Designing a minibinder against a GYD domain-containing protein from Acidimicrobiales

The site on this GYD domain-containing protein is a mostly helical surface where small and hydrophobic side chains lie among charged and polar ones. A binder has to cover the nonpolar patches without crowding them or burying an unpaired charge. All structures and binding outcomes here are computed predictions, not measurements, and may be mistaken.

Target sequence: MPKAVMFGKYSTEAWKGAVEQGATARETQVRALFESLGASLDGFYMLPGGDWDFMLMVDVPGADTLAAVKKAVSPTGAVVAQDTRVIMTAAEFDASGSGSYNAPNG

Starting minibinder: MSKDKKDKKKDKDDDEDAERARRATNAMNTLVGAAEEQGPDPAEYAFLVNIARVAFEYNEGLFSESQRDEFRSFLKR

Predicted complex (target, then binder):
């Protein structure tokens, strides 16, 4: 199952909510969402430094899942910037595309 | 001898659907509950409603008719 890393930045309003509820409540909500989509939340991290506020690692069945979450979250204004990257292991990288293909009639 | 109260469960595609339905129900209950606890904070409520709508629409066929009616009432636009 593909793995993705999602960086995000909260609005001021979302920060107030995260402090009042606690970040663990937000993690529970996010975990429940991804699990309902056939995915899993491998980690939820608050980032005390830098430009990003949180980072999550997810296993997703495909890009449709990432798009559905983005369409739901972006109009709310709670997450004002996002950077989502599909990631792969080094072995997966070496095996991908033409690097792993051998023609049967060689 | 045995006291026969056998609950024979078989592995089927129904087990996979039942597990998906359980996760979907858990997500709706978690998100609706969180939204109800937030009161009138518009941004937090909108976040929770929107992600609950994703969970609902993705899994709509897995819910009972009673569940769909209840969740649609919460998600009303």
């Amino acid at each position: 199952m593909p793995k993705a890393v999602m960086f995000g930045k909260y609005s001021t309003e979302a920060w107030k909510g995260a402090v009042e509820q606690g970040a663990t409540a937000r993690e529970t909500q996010v975990r429940a969402l991804f699990e309902s989509l056939g995915a899993s939340l491998d980690g939820f991290y608050m980032l005390p430094g830098g430009d990003w506020d949180f980072m999550l690692m997810v296993d997703v069945p495909g890009a449709d899942t990432l798009a559905a979450v983005k369409k739901a979250v972006s109009p709310t204004g709670a997450v004002v910037a996002q950077d989502t990257r599909v990631i792969m292991t080094a072995a997966e990288f070496d095996a991908s595309g033409s690097g792993s293909y051998n023609a049967p009639n060689g | 001898m045995s006291k026969d109260k056998k609950d024979k469960k078989k592995d089927k595609d129904d087990d996979e659907d039942a597990e998906r339905a359980r996760r979907a129900t858990n997500a709706m209950n978690t998100l609706v509950g969180a939204a109800e606890e937030q009161g009138p904070d518009p941004a937090e409520y909108a976040f929770l409603v929107n992600i609950a709508r994703v969970a609902f629409e993705y899994n709509e066929g897995l819910f009972s008719e009673s569940q769909r009616d209840e969740f649609r009432s919460f998600l009303k636009r």

The starting design is the first running best, and it meets the target with helices 1 and 2.

1. With aspartate in place of binder Phe47 and valine in place of Leu48, the modelled interface deteriorates sharply. Phe47 lies against target Arg26, Val73 and Ala78, and Leu48 against Gln29, but the variant has no reliable pose. Putting a charge in a largely nonpolar patch is a plausible cause, though the shorter valine may contribute.

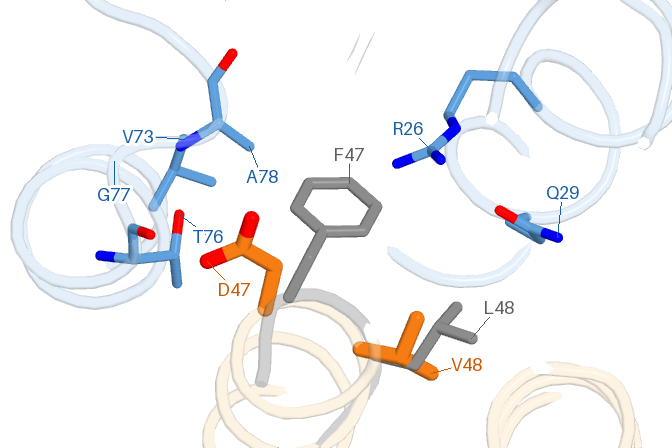
Aspartate 47 and valine 48, overlaid on the earlier pose near target Arg26, Gln29 and Val73, with old side chains gray, new ones orange and target residues blue. Throughout, dashed lines are the polar contacts of just the one model drawn; the text counts only contacts that most of the models share.

2. Glycine in place of binder Glu44, with methionine in place of Leu48, scores far below the running best. Glu44 forms a salt bridge with target Arg26, and Leu48 meets Gln29. Glycine cannot make that bridge and tends to loosen a helix, but without a trustworthy pose the two effects remain entangled.

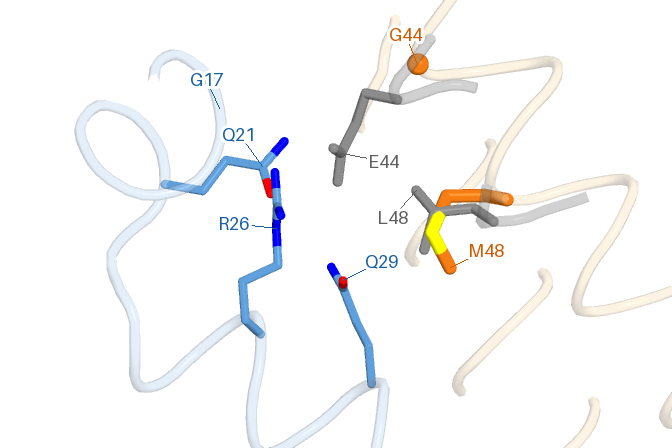
Glycine 44 and methionine 48 with target Gln21, Arg26 and Gln29.

3. This variant has isoleucine in place of binder Ala24 and leucine in place of Phe47, and the modelled interface deteriorates greatly, leaving its placement uncertain. Ala24, on helix 1, only grazes target Ser36. Isoleucine may crowd that spot, or leucine may cover Val73 and Ala78 less well than a flat ring.

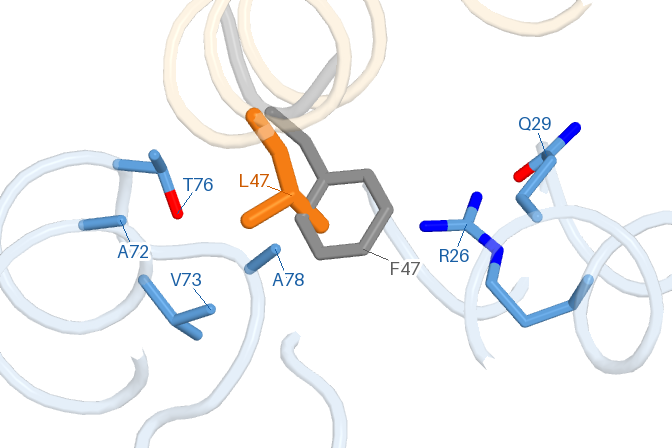
Leucine 47, overlaid on the earlier pose near target Arg26, Val73 and Ala78.

4. Tryptophan in place of binder Ala27 and glutamine in place of Thr30 score far below the running best. Both original residues rest on target Ala32, suggesting a close approach between helices with little room for an indole ring. No dependable pose emerges to confirm this.

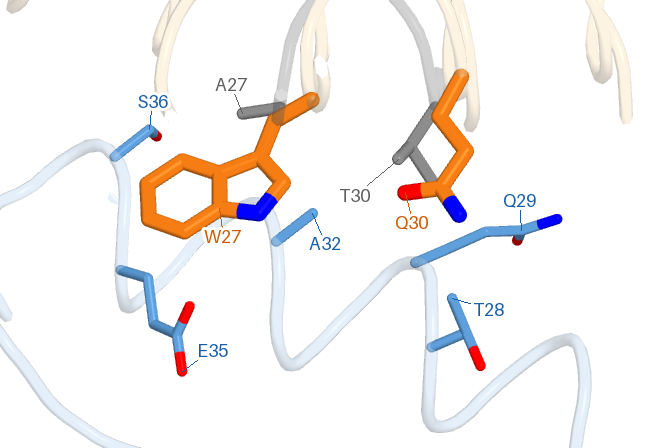
Tryptophan 27 and glutamine 30 with target Gln29, Ala32 and Ser36.

5. With glycine in place of binder Ala27 and phenylalanine in place of Gln38, the modelled interface deteriorates. Gly27 only brushes target Ala32 and Ser36, while Phe38 keeps the contact with Gln21. Binder Asp41 also comes near target Glu20, a like charge. Both the lost methyl group and this repulsion could matter.

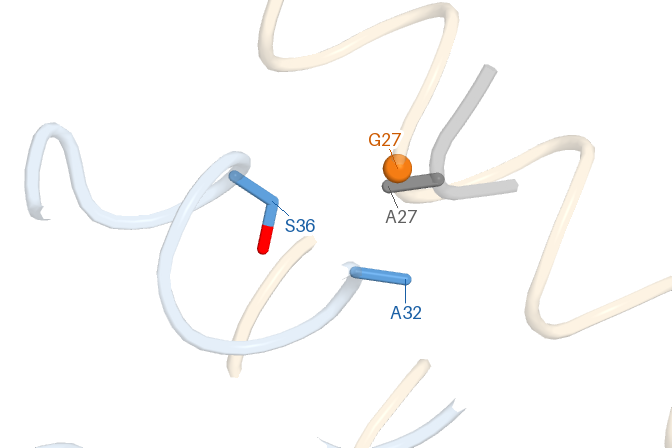
Glycine 27 with target Ala32 and Ser36.

6. Leucine in place of binder Ala24, with alanine in place of Ile51, scores far below the running best and cannot be placed with confidence. Ile51 covers target Leu33 from helix 2, so alanine probably leaves a hydrophobic gap. Added bulk at position 24 is another possible cause.

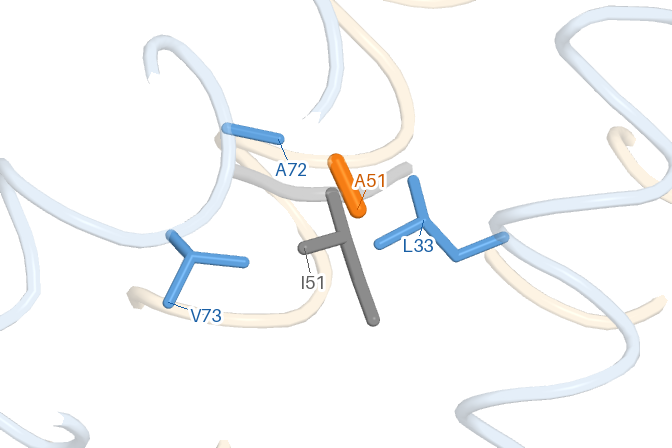
Alanine 51 with target Leu33, Ala72 and Val73.

7. Given arginine in place of binder Glu44 and valine in place of Tyr58, the modelled interface deteriorates severely. The former would turn the attraction to target Arg26 into repulsion, and the latter removes the ring resting on Leu37. Both are inferences, since the variant lacks a settled pose.

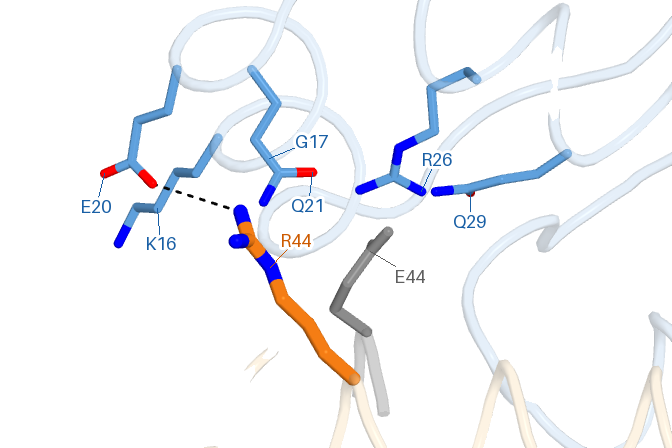
Arginine 44 with target Glu20, Gln21, Arg26 and Gln29.

8. Lysine in place of binder Arg23 and isoleucine in place of Ala43 score above the running best. Lys23 still lies against target Glu35. Ala43, on helix 2, has no persistent contact, whereas Ile43 reaches Glu13 and Ala78, although binder Val54 loses touch with Ala72. The added nonpolar coverage is the likelier explanation, but neither substitution is tested alone. Both are carried forward in the new running best.

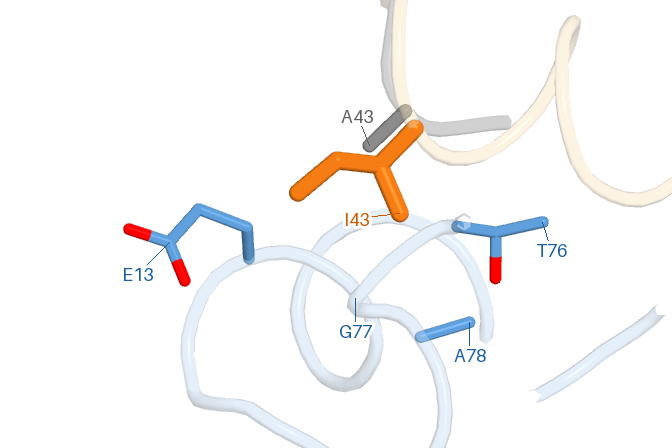
Isoleucine 43 with target Glu13, Thr76 and Ala78.

9. With valine in place of binder Gln38 and tryptophan in place of Phe47, the modelled interface deteriorates. Val38 gives up a hydrogen bond to target Gln21. Trp47 hydrogen-bonds to Gln29 and meets Val30, Val73 and Thr76, but leaves Arg26 and Ala78. The larger ring may shift the fit: binder Ala46 loses Thr76 and Asp41 nears the like-charged Glu20, while Glu44 gains a hydrogen bond to Gln21 and Val54 regains Ala72.

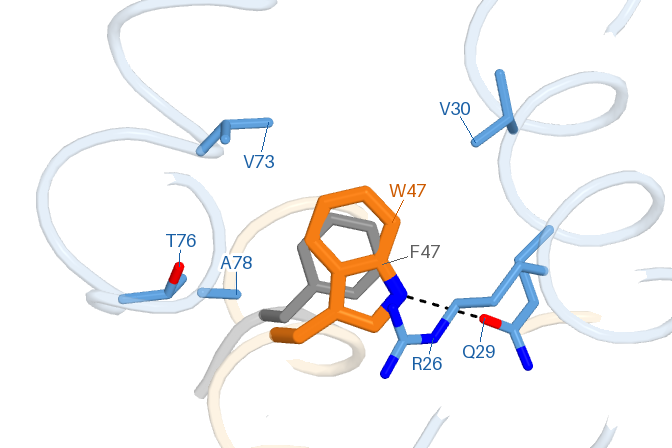
Tryptophan 47 with target Gln29, Val30, Val73 and Thr76.

10. Valine in place of binder Ala55, with glutamate in place of Leu75, scores below the running best. Ala55 skims target Leu33, Ser36 and Leu37, and Val55 sits more firmly on the first two. Position 75, on helix 3, has no lasting target contact either way. The contacts do not explain the decline, which might reflect the binder's own folding.

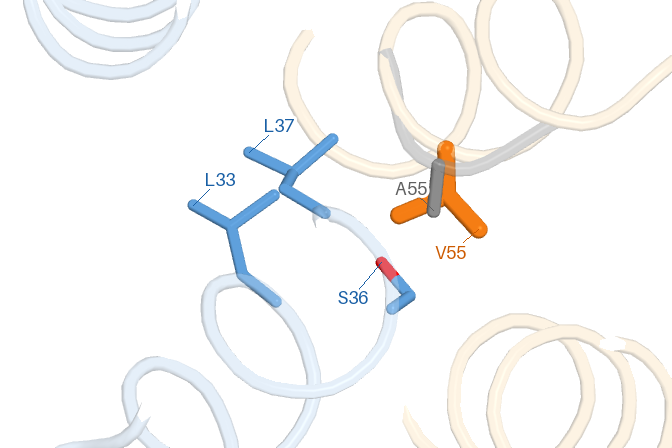
Valine 55 with target Leu33, Ser36 and Leu37.

11. When the binder has histidine in place of Ala24 and glutamate in place of Leu31, the modelled interface deteriorates drastically, with no convincing pose. Glutamate puts a charge where leucine lies along target Gln29. Histidine again enlarges position 24 beside Ser36, so crowding is possible, though every such change comes with a second substitution.

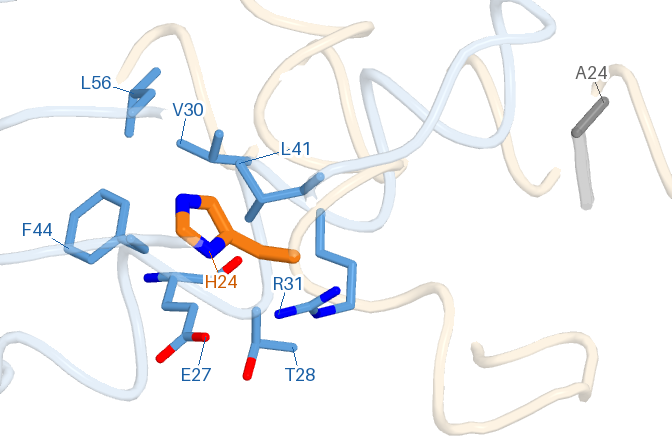
Histidine 24, overlaid on the earlier pose with target Glu27, Thr28, Val30 and Arg31.

12. Histidine in place of binder Asp41 and tyrosine in place of Phe47 score about level with the running best, which stands. Loop residue Asp41 hardly reaches target Glu13, whereas His41 hydrogen-bonds to Glu20. Tyr47 keeps Val73 and Ala78 and trades Arg26 for Thr76, while binder Val54 loses Leu33. A six-membered ring seems acceptable here, although gains and losses may be cancelling.

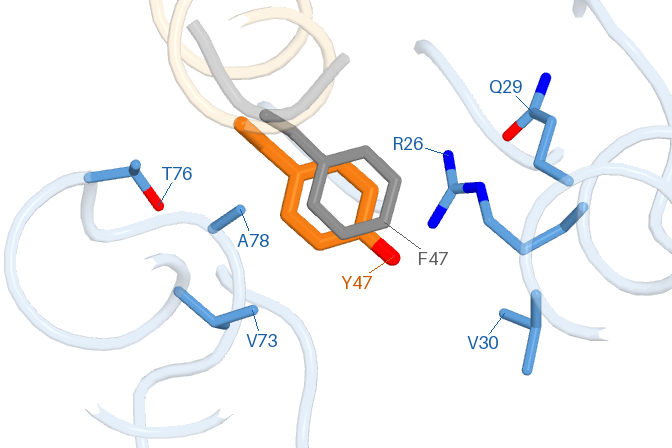
Tyrosine 47 with target Val73, Thr76 and Ala78.

13. With valine in place of binder Leu48 and histidine in place of Asn59, the modelled interface deteriorates heavily and its geometry becomes unreliable. Asn59 hydrogen-bonds to the backbone of target Ser36, an arrangement histidine may not reproduce. Valine may also fall short of Gln29, and it is less suited to a helix than leucine.

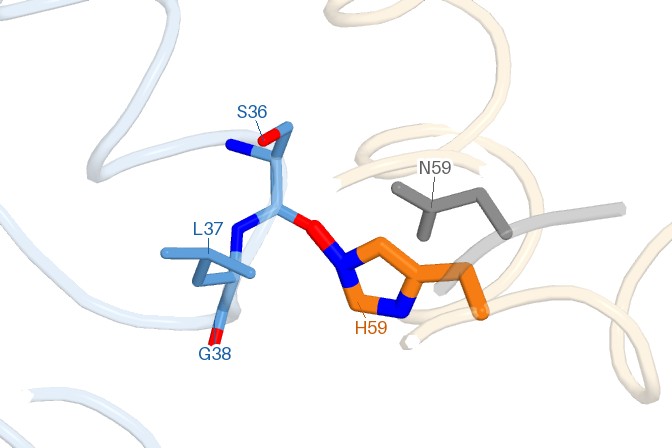
Histidine 59 with target Ser36, Leu37 and Gly38.

14. Methionine in place of binder Lys23 and threonine in place of Glu44 leave the modelled interface essentially unchanged, and neither is kept. Met23 still meets target Glu35, while Thr44 loses the salt bridge and only grazes Gly17, Gln21 and Arg26. The bridge therefore looks dispensable in this context, and variants 2 and 7 may owe more to glycine, charge reversal or their accompanying substitutions.

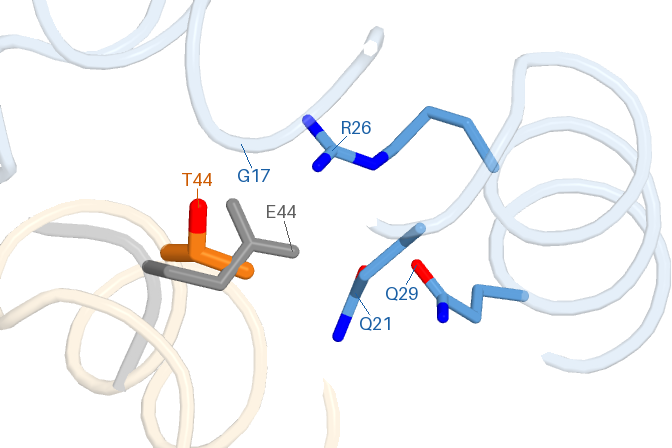
Threonine 44 with target Gly17, Gln21 and Arg26.

15. With aspartate in place of binder Asn29 and isoleucine in place of Thr30, the modelled interface improves. Thr30 meets only target Ala32, whereas Ile30 spreads across Thr28, Gln29 and Ala32, probably using the nonpolar parts of these side chains. Binder position 29 has no stable target contact before or after, though an indirect effect is possible. Both substitutions join the running best.

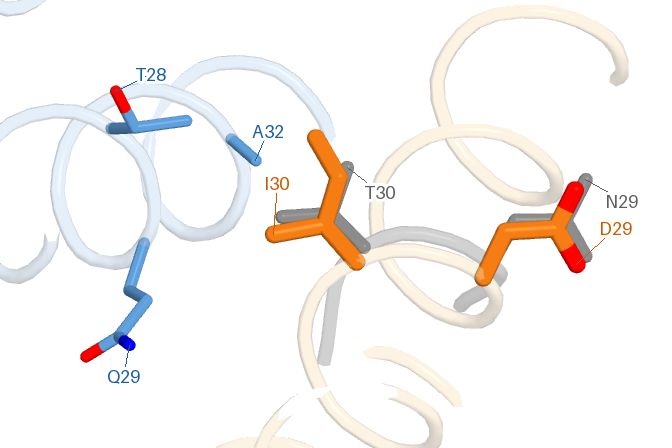
Isoleucine 30 and aspartate 29 with target Thr28, Gln29 and Ala32.

16. Aspartate in place of binder Ala55 and methionine in place of Tyr58 score far below the running best, with no well-defined pose. Aspartate would put a charge beside target Leu33 and Leu37, and flexible methionine may cover Leu37 less well than the tyrosine ring. Either could account for the loss.

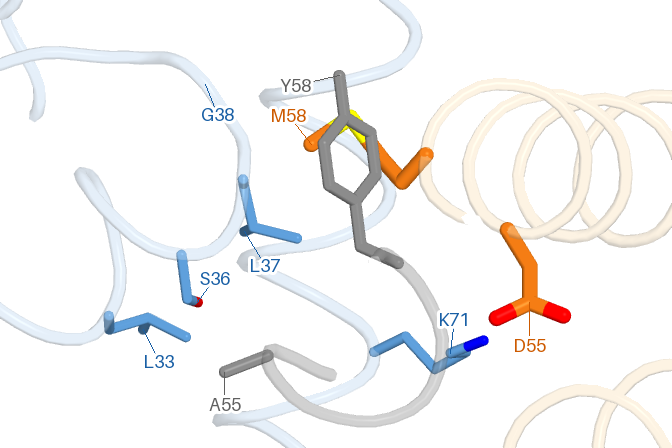
Methionine 58 and aspartate 55 with target Leu33, Ser36 and Leu37.

The overall best is variant 15, carrying Lys23, Asp29, Ile30 and Ile43. It scores far above the starting design, and its interface is predicted with confidence.

Final sequence: MSKDKKDKKKDKDDDEDAERARKATNAMDILVGAAEEQGPDPIEYAFLVNIARVAFEYNEGLFSESQRDEFRSFLKR

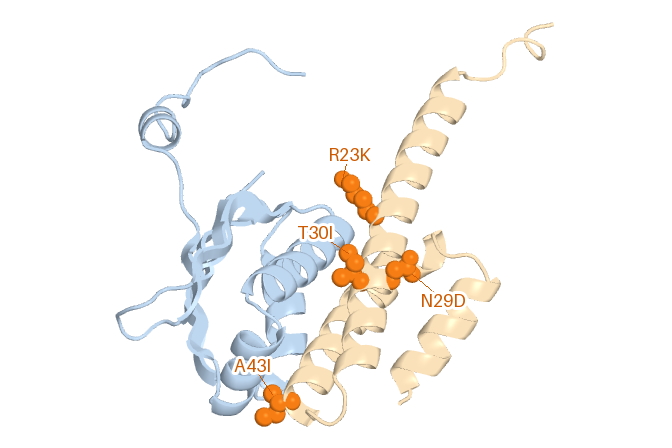
The final complex, with the target pale blue, the binder pale orange and side chains that differ from the start as orange spheres.

The predictions favor a largely nonpolar face on binder helix 2: Phe47, or perhaps tyrosine, over target Val73 and Ala78, Ile51 and Val54 on Leu33, and Val54 and Tyr58 on Leu37. They also favor extending that coverage with Ile43 toward target Glu13 and Ala78 and, on helix 1, Ile30 across Thr28, Gln29 and Ala32. Binder Leu31 and Leu48 supply aliphatic contact with target Gln29. Among polar contacts, binder Asn50 and Asn59 hydrogen-bond to the target backbone at Ala72 and Ser36, while the charges at binder positions 23 and 44 appear replaceable.

Because substitutions come in pairs, the cautions are tentative. The predictions favor keeping alanine at binder positions 24, 27 and 55, and avoiding acids at 31, 47 and 55, glycine or arginine at 44, and smaller side chains at 47, 48, 51 and 58. One possible liability remains in the final model, where binder Asp41 sits near the like-charged target Glu13.